# Designing a minibinder against a bacterial metal-binding protein

The target is a metal-binding protein from Pseudomonadota, or possibly one domain of it.

Target sequence: MQQLDPKPTDDAVPPEAAPPVAEATAVPAVTLFVCSSCKAADAEPGTPPAGQSLLAATQTEAAGDDTFAVHEVKCLANCKRGLSAALVRTGGWSYVFGDLDAASAPDLVAGARLFTGSTDGLLPWRGRPDALKRGMVARIPPLPSP

The binder is a helical miniprotein of 88 residues, with this starting sequence: GLAEFFESDEGLRKFIKMFQRNGGNPHLSPKKRKKYYKEMSKLASFEGVNEDEVYDALKERLRNAGYKPHEIEDMQLFLYQIMKEVLQ

The predicted pose of the binder on its target:
Amino acid sequence: MQQLDPKPTDDAVPPEAAPPVAEATAVPAVTLFVCSSCKAADAEPGTPPAGQSLLAATQTEAAGDDTFAVHEVKCLANCKRGLSAALVRTGGWSYVFGDLDAASAPDLVAGARLFTGSTDGLLPWRGRPDALKRGMVARIPPLPSP
Amino acid sequence: GLAEFFESDEGLRKFIKMFQRNGGNPHLSPKKRKKYYKEMSKLASFEGVNEDEVYDALKERLRNAGYKPHEIEDMQLFLYQIMKEVLQ
């Protein structure tokens, strides 16, 4: 007295779901991460972190530009040199920035656009905003290849 | 000027040696920024400097000498810290 339910078929992928190339091309090579938890040095207790303002301003500045992505990160472990952000590129170097402030959104977006156009995997020096030279906390090499 | 300094073989060689004396490390403490600024000032004028022209001249000379892009960025960053001692 044992009933076996028919196994569901696992052929749910129709041929029209062939590789979503648009999804692959919709993921930009460059991502700008903005720390949302960083606070101004003299922030009053109970005020939102200035990093939230920087994130929102960066999203606004980048609106309509599909050449790079903007993502929130809660913490980059750089609060003592905040505000903080990072630029990461597929196949390229990664950069961590500190000593930013709430007005740095245009500089971050300009840096991201420069990085998108890079051909050697480095953030170009020519045209790099001063905030992204002055505040460079770390440069991380690309993943090694054989 | 500084751009012409980097276009000369003597100037470029002296700058590279300066960087090597710092251990090939682009980071400069405030004391070292002042030290290397004084040293550079004996070799070239900082008056009327167009920073972009200086960084471009350095990059082109280092590229032609076979330095890798990240090594060029290291030396541009080293120079940047010296330049900011002037341009406060």

The site on the target mixes hydrophobic and charged side chains. Loops supply much of it, including Trp93, Leu122, Trp125, Arg126, Arg128 and Met136. Tyr95 and Arg139 lie on strands, while Asp130, Lys133 and Arg134 are helical. The binder faces this surface with its fourth and fifth helices.

Every structure and binding outcome here comes from prediction, and none from measurement. Each trial makes one or more edits to the baseline, the best design up to that point, and is compared with it.

## Trial 1: D56H and E73L

Binder Asp56, on helix 4, forms a salt bridge with target Arg126. Binder Glu73, on helix 5, pairs with target Arg128 and Arg139, hydrogen-bonds to Tyr95 and touches Trp125. Changing them to histidine and leucine, respectively, is predicted to diminish binding sharply.

The variant has no reliably modelled position on the target. Removing acids that face arginines is a plausible cause, though the effects of the two edits cannot be separated. Neither is kept.

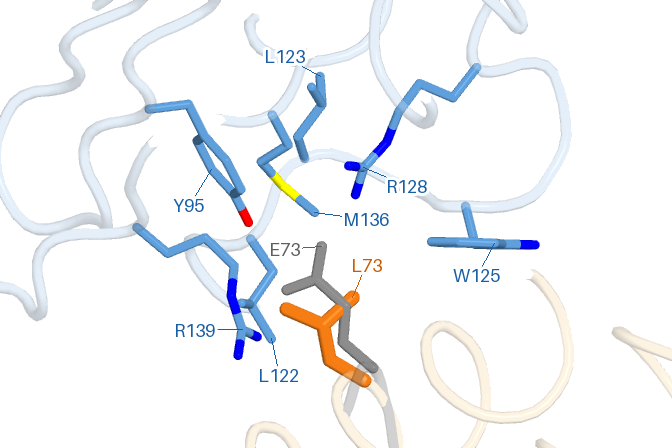
E73L laid onto the earlier pose, with the old side chain gray, the new one orange and target residues, including Tyr95, Arg128 and Arg139, blue. Throughout, dashed lines are the polar contacts of just the one model drawn; the text follows the consensus of the predictions, so the two can differ.

## Trial 2: D52E and E73A

Binder Asp52, which pairs with target Arg126 from helix 4, lengthens to glutamate, while binder Glu73 gives up its polar network to become alanine. The variant is predicted to bind worse and is set aside.

No dependable arrangement of the complex emerges. D52E preserves charge whereas E73A removes it, so the alanine is the likelier culprit, but this trial does not isolate it.

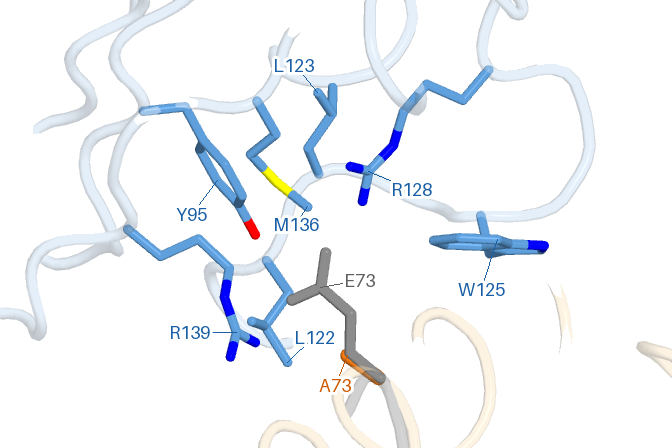
E73A laid onto the earlier pose, near target Tyr95, Trp125, Arg128 and Arg139.

## Trial 3: Y55S and H70V

Binder Tyr55, on helix 4, rests against target Trp125, and binder His70, on helix 5, against target Trp93 and Leu122. Replacing these rings with serine and valine leaves predicted binding about the same, and the baseline stays.

The binder shifts on the target. Its Ser55 hydrogen-bonds to Trp125, and its Val70 still touches Trp93. Binder Glu51 also gains a hydrogen bond to target Trp125 and a salt bridge with Lys133. These polar contacts may offset the lost packing.

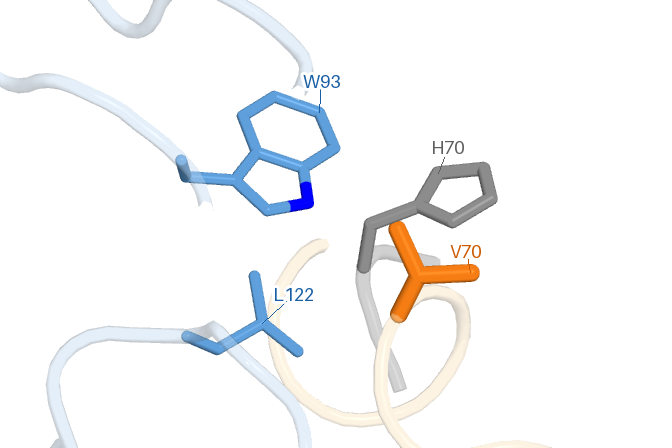
H70V beside target Trp93 and Leu122.

## Trial 4: E73W

Tryptophan replaces binder Glu73, the partner of target Tyr95, Arg128 and Arg139. The edit is computed to be highly unfavorable and is dropped.

The binder's placement becomes uncertain. Tryptophan can stack against arginine, but that apparently cannot substitute for a carboxylate, which both balances positive charge and accepts hydrogen bonds.

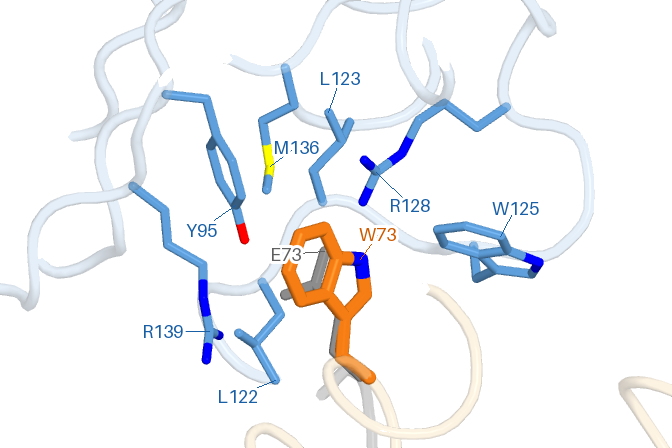
E73W among target Tyr95, Trp125, Arg128 and Arg139.

## Trial 5: D52F

Binder Asp52, which lies against target Arg126 and pairs with its charge, becomes phenylalanine. This design is predicted to bind far worse, so the aspartate stays.

The modelled complex is too uncertain to yield contacts. The cause could be the lost salt bridge or the arrival of a bulky, nonpolar ring in polar surroundings.

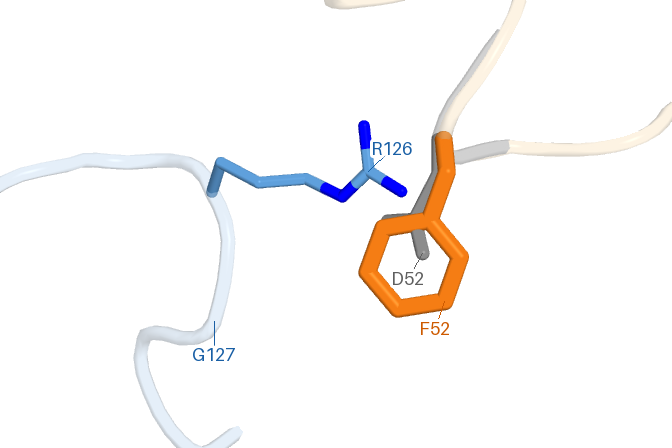
D52F laid onto the earlier pose, beside target Arg126 and Gly127.

## Trial 6: Y55M

Flexible methionine takes the place of binder Tyr55, which leans on target Trp125. The edit is computed to be neutral and is not carried forward.

Binder Met55 makes no persistent contact with the target. Elsewhere, binder Glu51 pairs with target Lys133, and binder Glu73 reaches target Leu122. Together with the serine variant, this suggests that the ring at position 55 is dispensable.

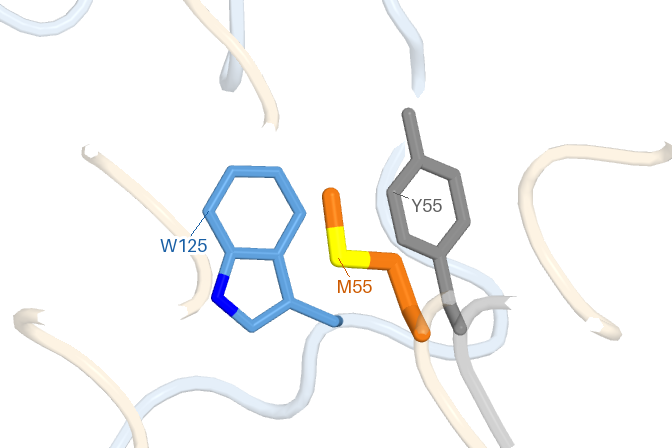
Y55M with target Trp125.

## Trial 7: Y80F

Binder Tyr80, on helix 5, lies against target Trp125, Lys133 and Arg134 and hydrogen-bonds to Asp130. Phenylalanine removes only its hydroxyl. Predicted binding is essentially unchanged, and the baseline keeps tyrosine.

Binder Phe80 loses the hydrogen bond but retains the same packing partners. The ring therefore seems to supply most of what this position contributes.

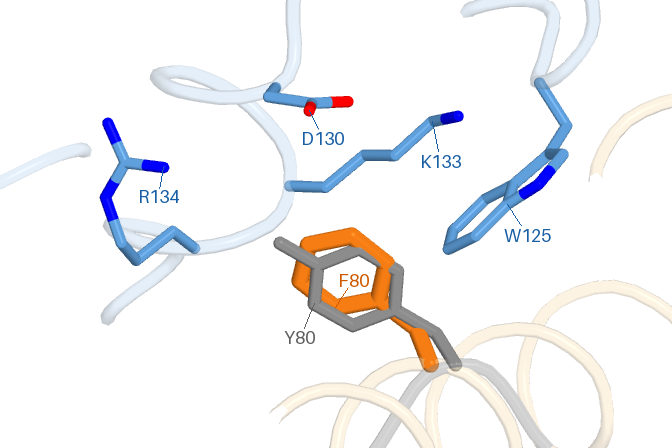
Y80F among target Trp125, Asp130, Lys133 and Arg134.

## Trial 8: D52A and Q76I

Binder Asp52, the partner of target Arg126, shrinks to alanine. Binder Gln76, which touches target Trp125 from helix 5, becomes isoleucine. Together the edits are predicted to diminish binding greatly, and both are discarded.

The prediction settles on no clear binding mode. Each edit exchanges a polar side chain for a hydrocarbon, and either or both could be responsible.

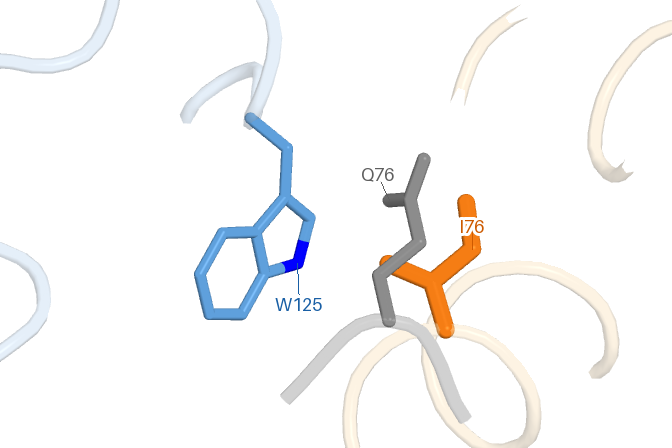
Q76I next to target Trp125.

## Trial 9: L77F

Binder Leu77, on helix 5, sits against target Trp125 and Met136. Phenylalanine here is predicted to boost binding, and the variant becomes the baseline.

Binder Phe77 has the same neighbors, and its larger, flat side chain probably covers this hydrophobic patch more fully. Packing also adjusts elsewhere: it appears between binder Glu73 and target Tyr95 and between binder Tyr80 and target Asp130. It disappears between binder Asp56 and target Arg126 and between binder Pro69 and target Asp120.

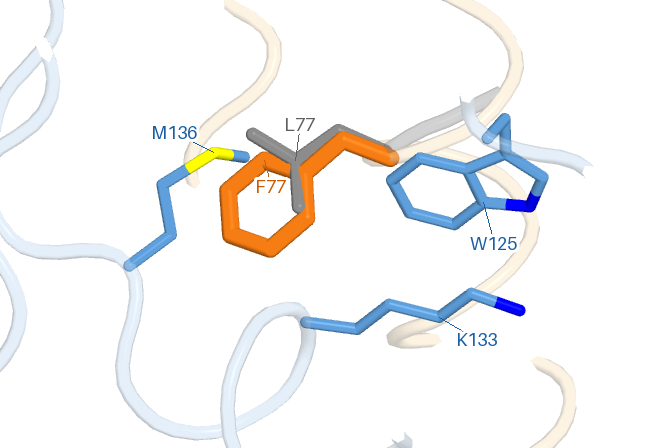
L77F with target Trp125, Lys133 and Met136, the old binder laid onto the new pose.

## Trial 10: Y80H

Binder Tyr80, now nestled against target Trp125, Asp130, Lys133 and Arg134, becomes histidine. The result is predicted to bind much worse than the baseline, so tyrosine remains.

No trustworthy geometry is available for the new complex. Since phenylalanine is tolerated here in the starting design, the missing hydroxyl is an unlikely explanation. More probably, histidine's smaller, more polar ring cannot provide the same packing.

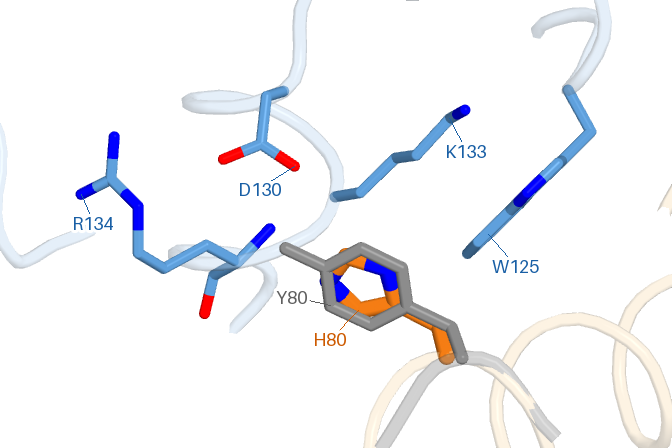
Y80H with target Trp125, Asp130, Lys133 and Arg134.

## Trial 11: L12S and D52Q

Binder Leu12, on helix 2 and without lasting target contact, becomes serine. Binder Asp52, salt-bridged to target Arg126, becomes glutamine. The pair is computed to be roughly neutral and is not adopted.

Binder Ser12 likewise stays out of the interface, while Gln52 touches target Arg126 without a salt bridge. Charge thus appears optional at position 52, and the earlier phenylalanine result may instead reflect bulk or lost polarity.

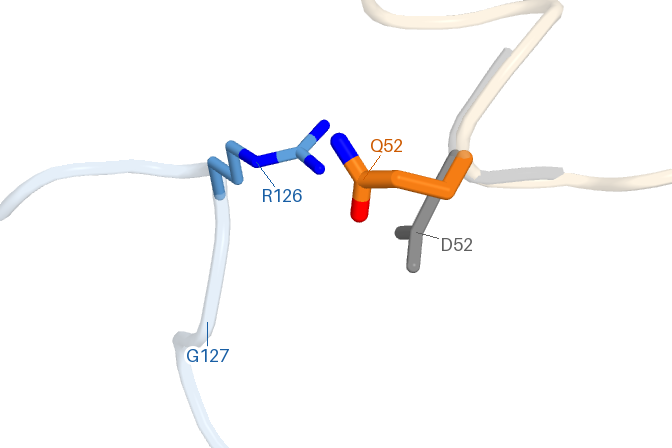
D52Q beside target Arg126 and Gly127.

## Trial 12: E73Y

Tyrosine replaces binder Glu73, which still hydrogen-bonds to target Tyr95 and bridges Arg128 and Arg139. The edit is computed to be strongly unfavorable, and glutamate is retained.

The binder again cannot be placed with confidence. Tyrosine can form hydrogen bonds but, like leucine, alanine and tryptophan, is uncharged. The simplest reading of all these variants is that the target's arginines favor an acid here.

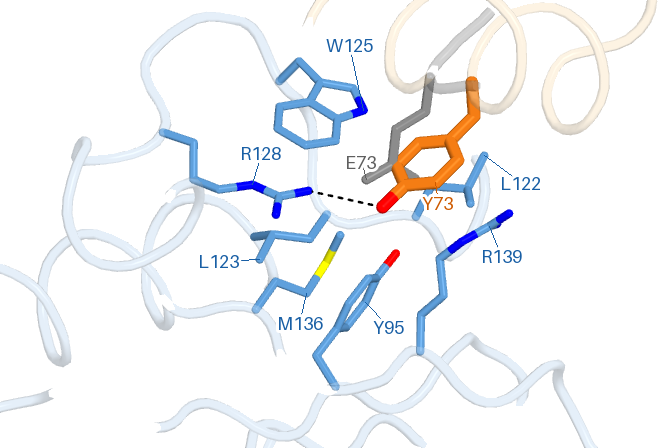
E73Y among target Tyr95, Trp125, Arg128 and Arg139.

## Trial 13: D74E

Binder Asp74, on helix 5, forms a salt bridge with target Arg139. Extending it to glutamate is predicted to boost binding, and D74E joins L77F in the baseline.

Binder Glu74 preserves the salt bridge and also lies against the arginine. The extra methylene probably gives it the reach for a closer fit at no cost in charge.

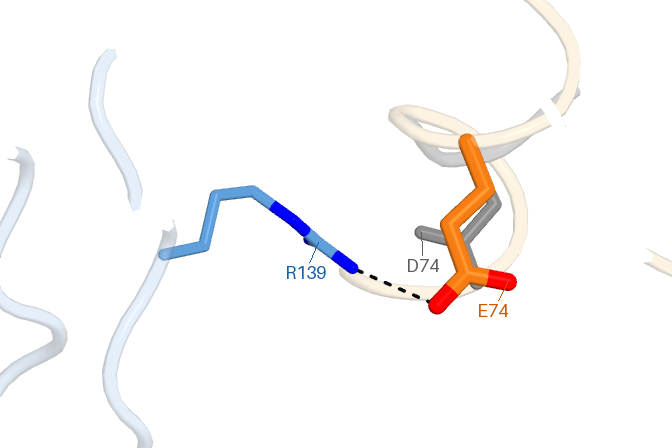
D74E with target Arg139.

## Trial 14: Y37A and D52E

Binder Tyr37, on helix 3, has no regular contact with the target and becomes alanine. Binder Asp52, paired with target Arg126, becomes glutamate. This variant is predicted to bind better, and both edits enter the baseline.

Binder Ala37 remains outside the interface, while Glu52 switches partners to form a salt bridge with target Lys133. That switch may explain the gain, although an indirect effect of Y37A cannot be excluded. The result also strengthens the suspicion that E73A causes the loss in trial 2.

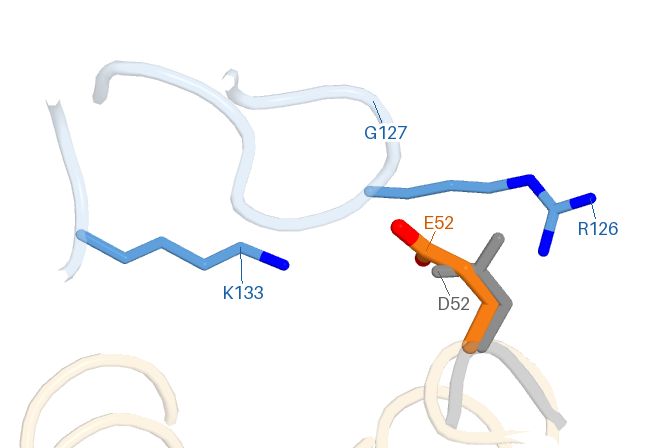
D52E with target Arg126, Gly127 and Lys133.

## Trial 15: D56E

In the current baseline, binder Asp56 both touches target Arg126 and pairs with its charge. Lengthening it to glutamate makes little difference to predicted binding, so aspartate stays.

Binder Glu56 still touches the arginine but loses the salt bridge, which suggests that this bridge contributes little. The value of a longer acid seems to depend on local geometry.

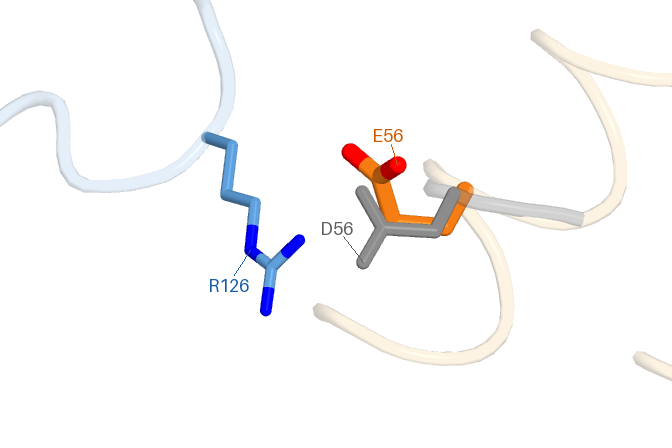
D56E beside target Arg126.

## Trial 16: Q76M

Binder Gln76, resting against target Trp125, becomes methionine, which is similar in length but nonpolar. The edit is computed to be unfavorable and is not kept.

Binder Met76 touches the same tryptophan, so the contacts do not explain the loss. A preference for polarity would fit both this result and the isoleucine variant, but remains a guess.

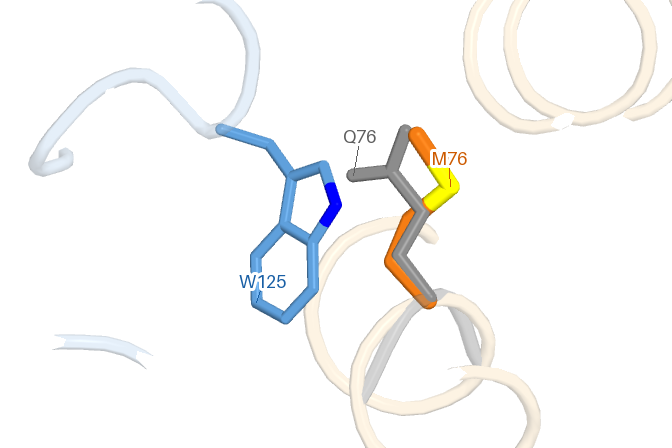
Q76M next to target Trp125, the old binder laid onto the new pose.

## The final design and what the target wants

The best design overall comes from trial 14 and carries Y37A, D52E, D74E and L77F. It is predicted to bind far better than the starting design, and its interface is modelled with confidence.

Final sequence: GLAEFFESDEGLRKFIKMFQRNGGNPHLSPKKRKKYAKEMSKLASFEGVNEEEVYDALKERLRNAGYKPHEIEEMQFFLYQIMKEVLQ

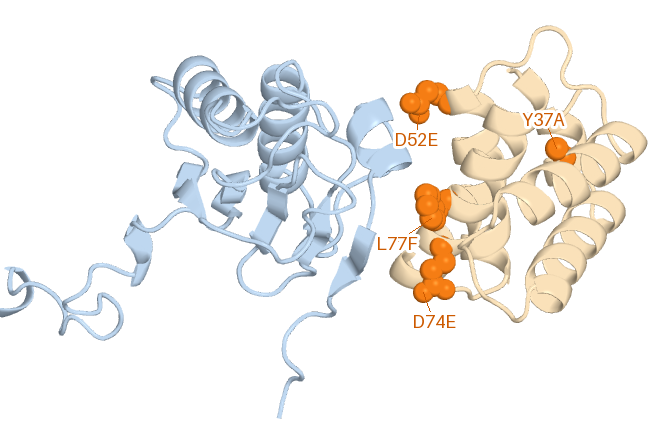
The whole final complex, with the target pale blue, the binder pale orange and the side chains that differ from the start as orange spheres.

The predictions favor a binder whose helix 5 presents acids to the target's arginines and aromatic rings to the surface around Trp125. Position 73 calls for glutamate, facing target Tyr95, Arg128 and Arg139, and at position 74 glutamate is preferred to aspartate. Phenylalanine suits position 77, against target Trp125 and Met136. Position 80 takes tyrosine or, judging from the starting design, phenylalanine. Binder Lys84 pairs with target Asp130, though no trial tests its importance.

On helix 4, the predictions favor a polar residue at position 52, with glutamate reaching target Lys133 in the best design. Binder positions 55 and 70 appear more forgiving, and position 56 accepts either acid. The changes to avoid are removing the charge at 73, placing histidine at 80, and putting nonpolar side chains at 52 or 76.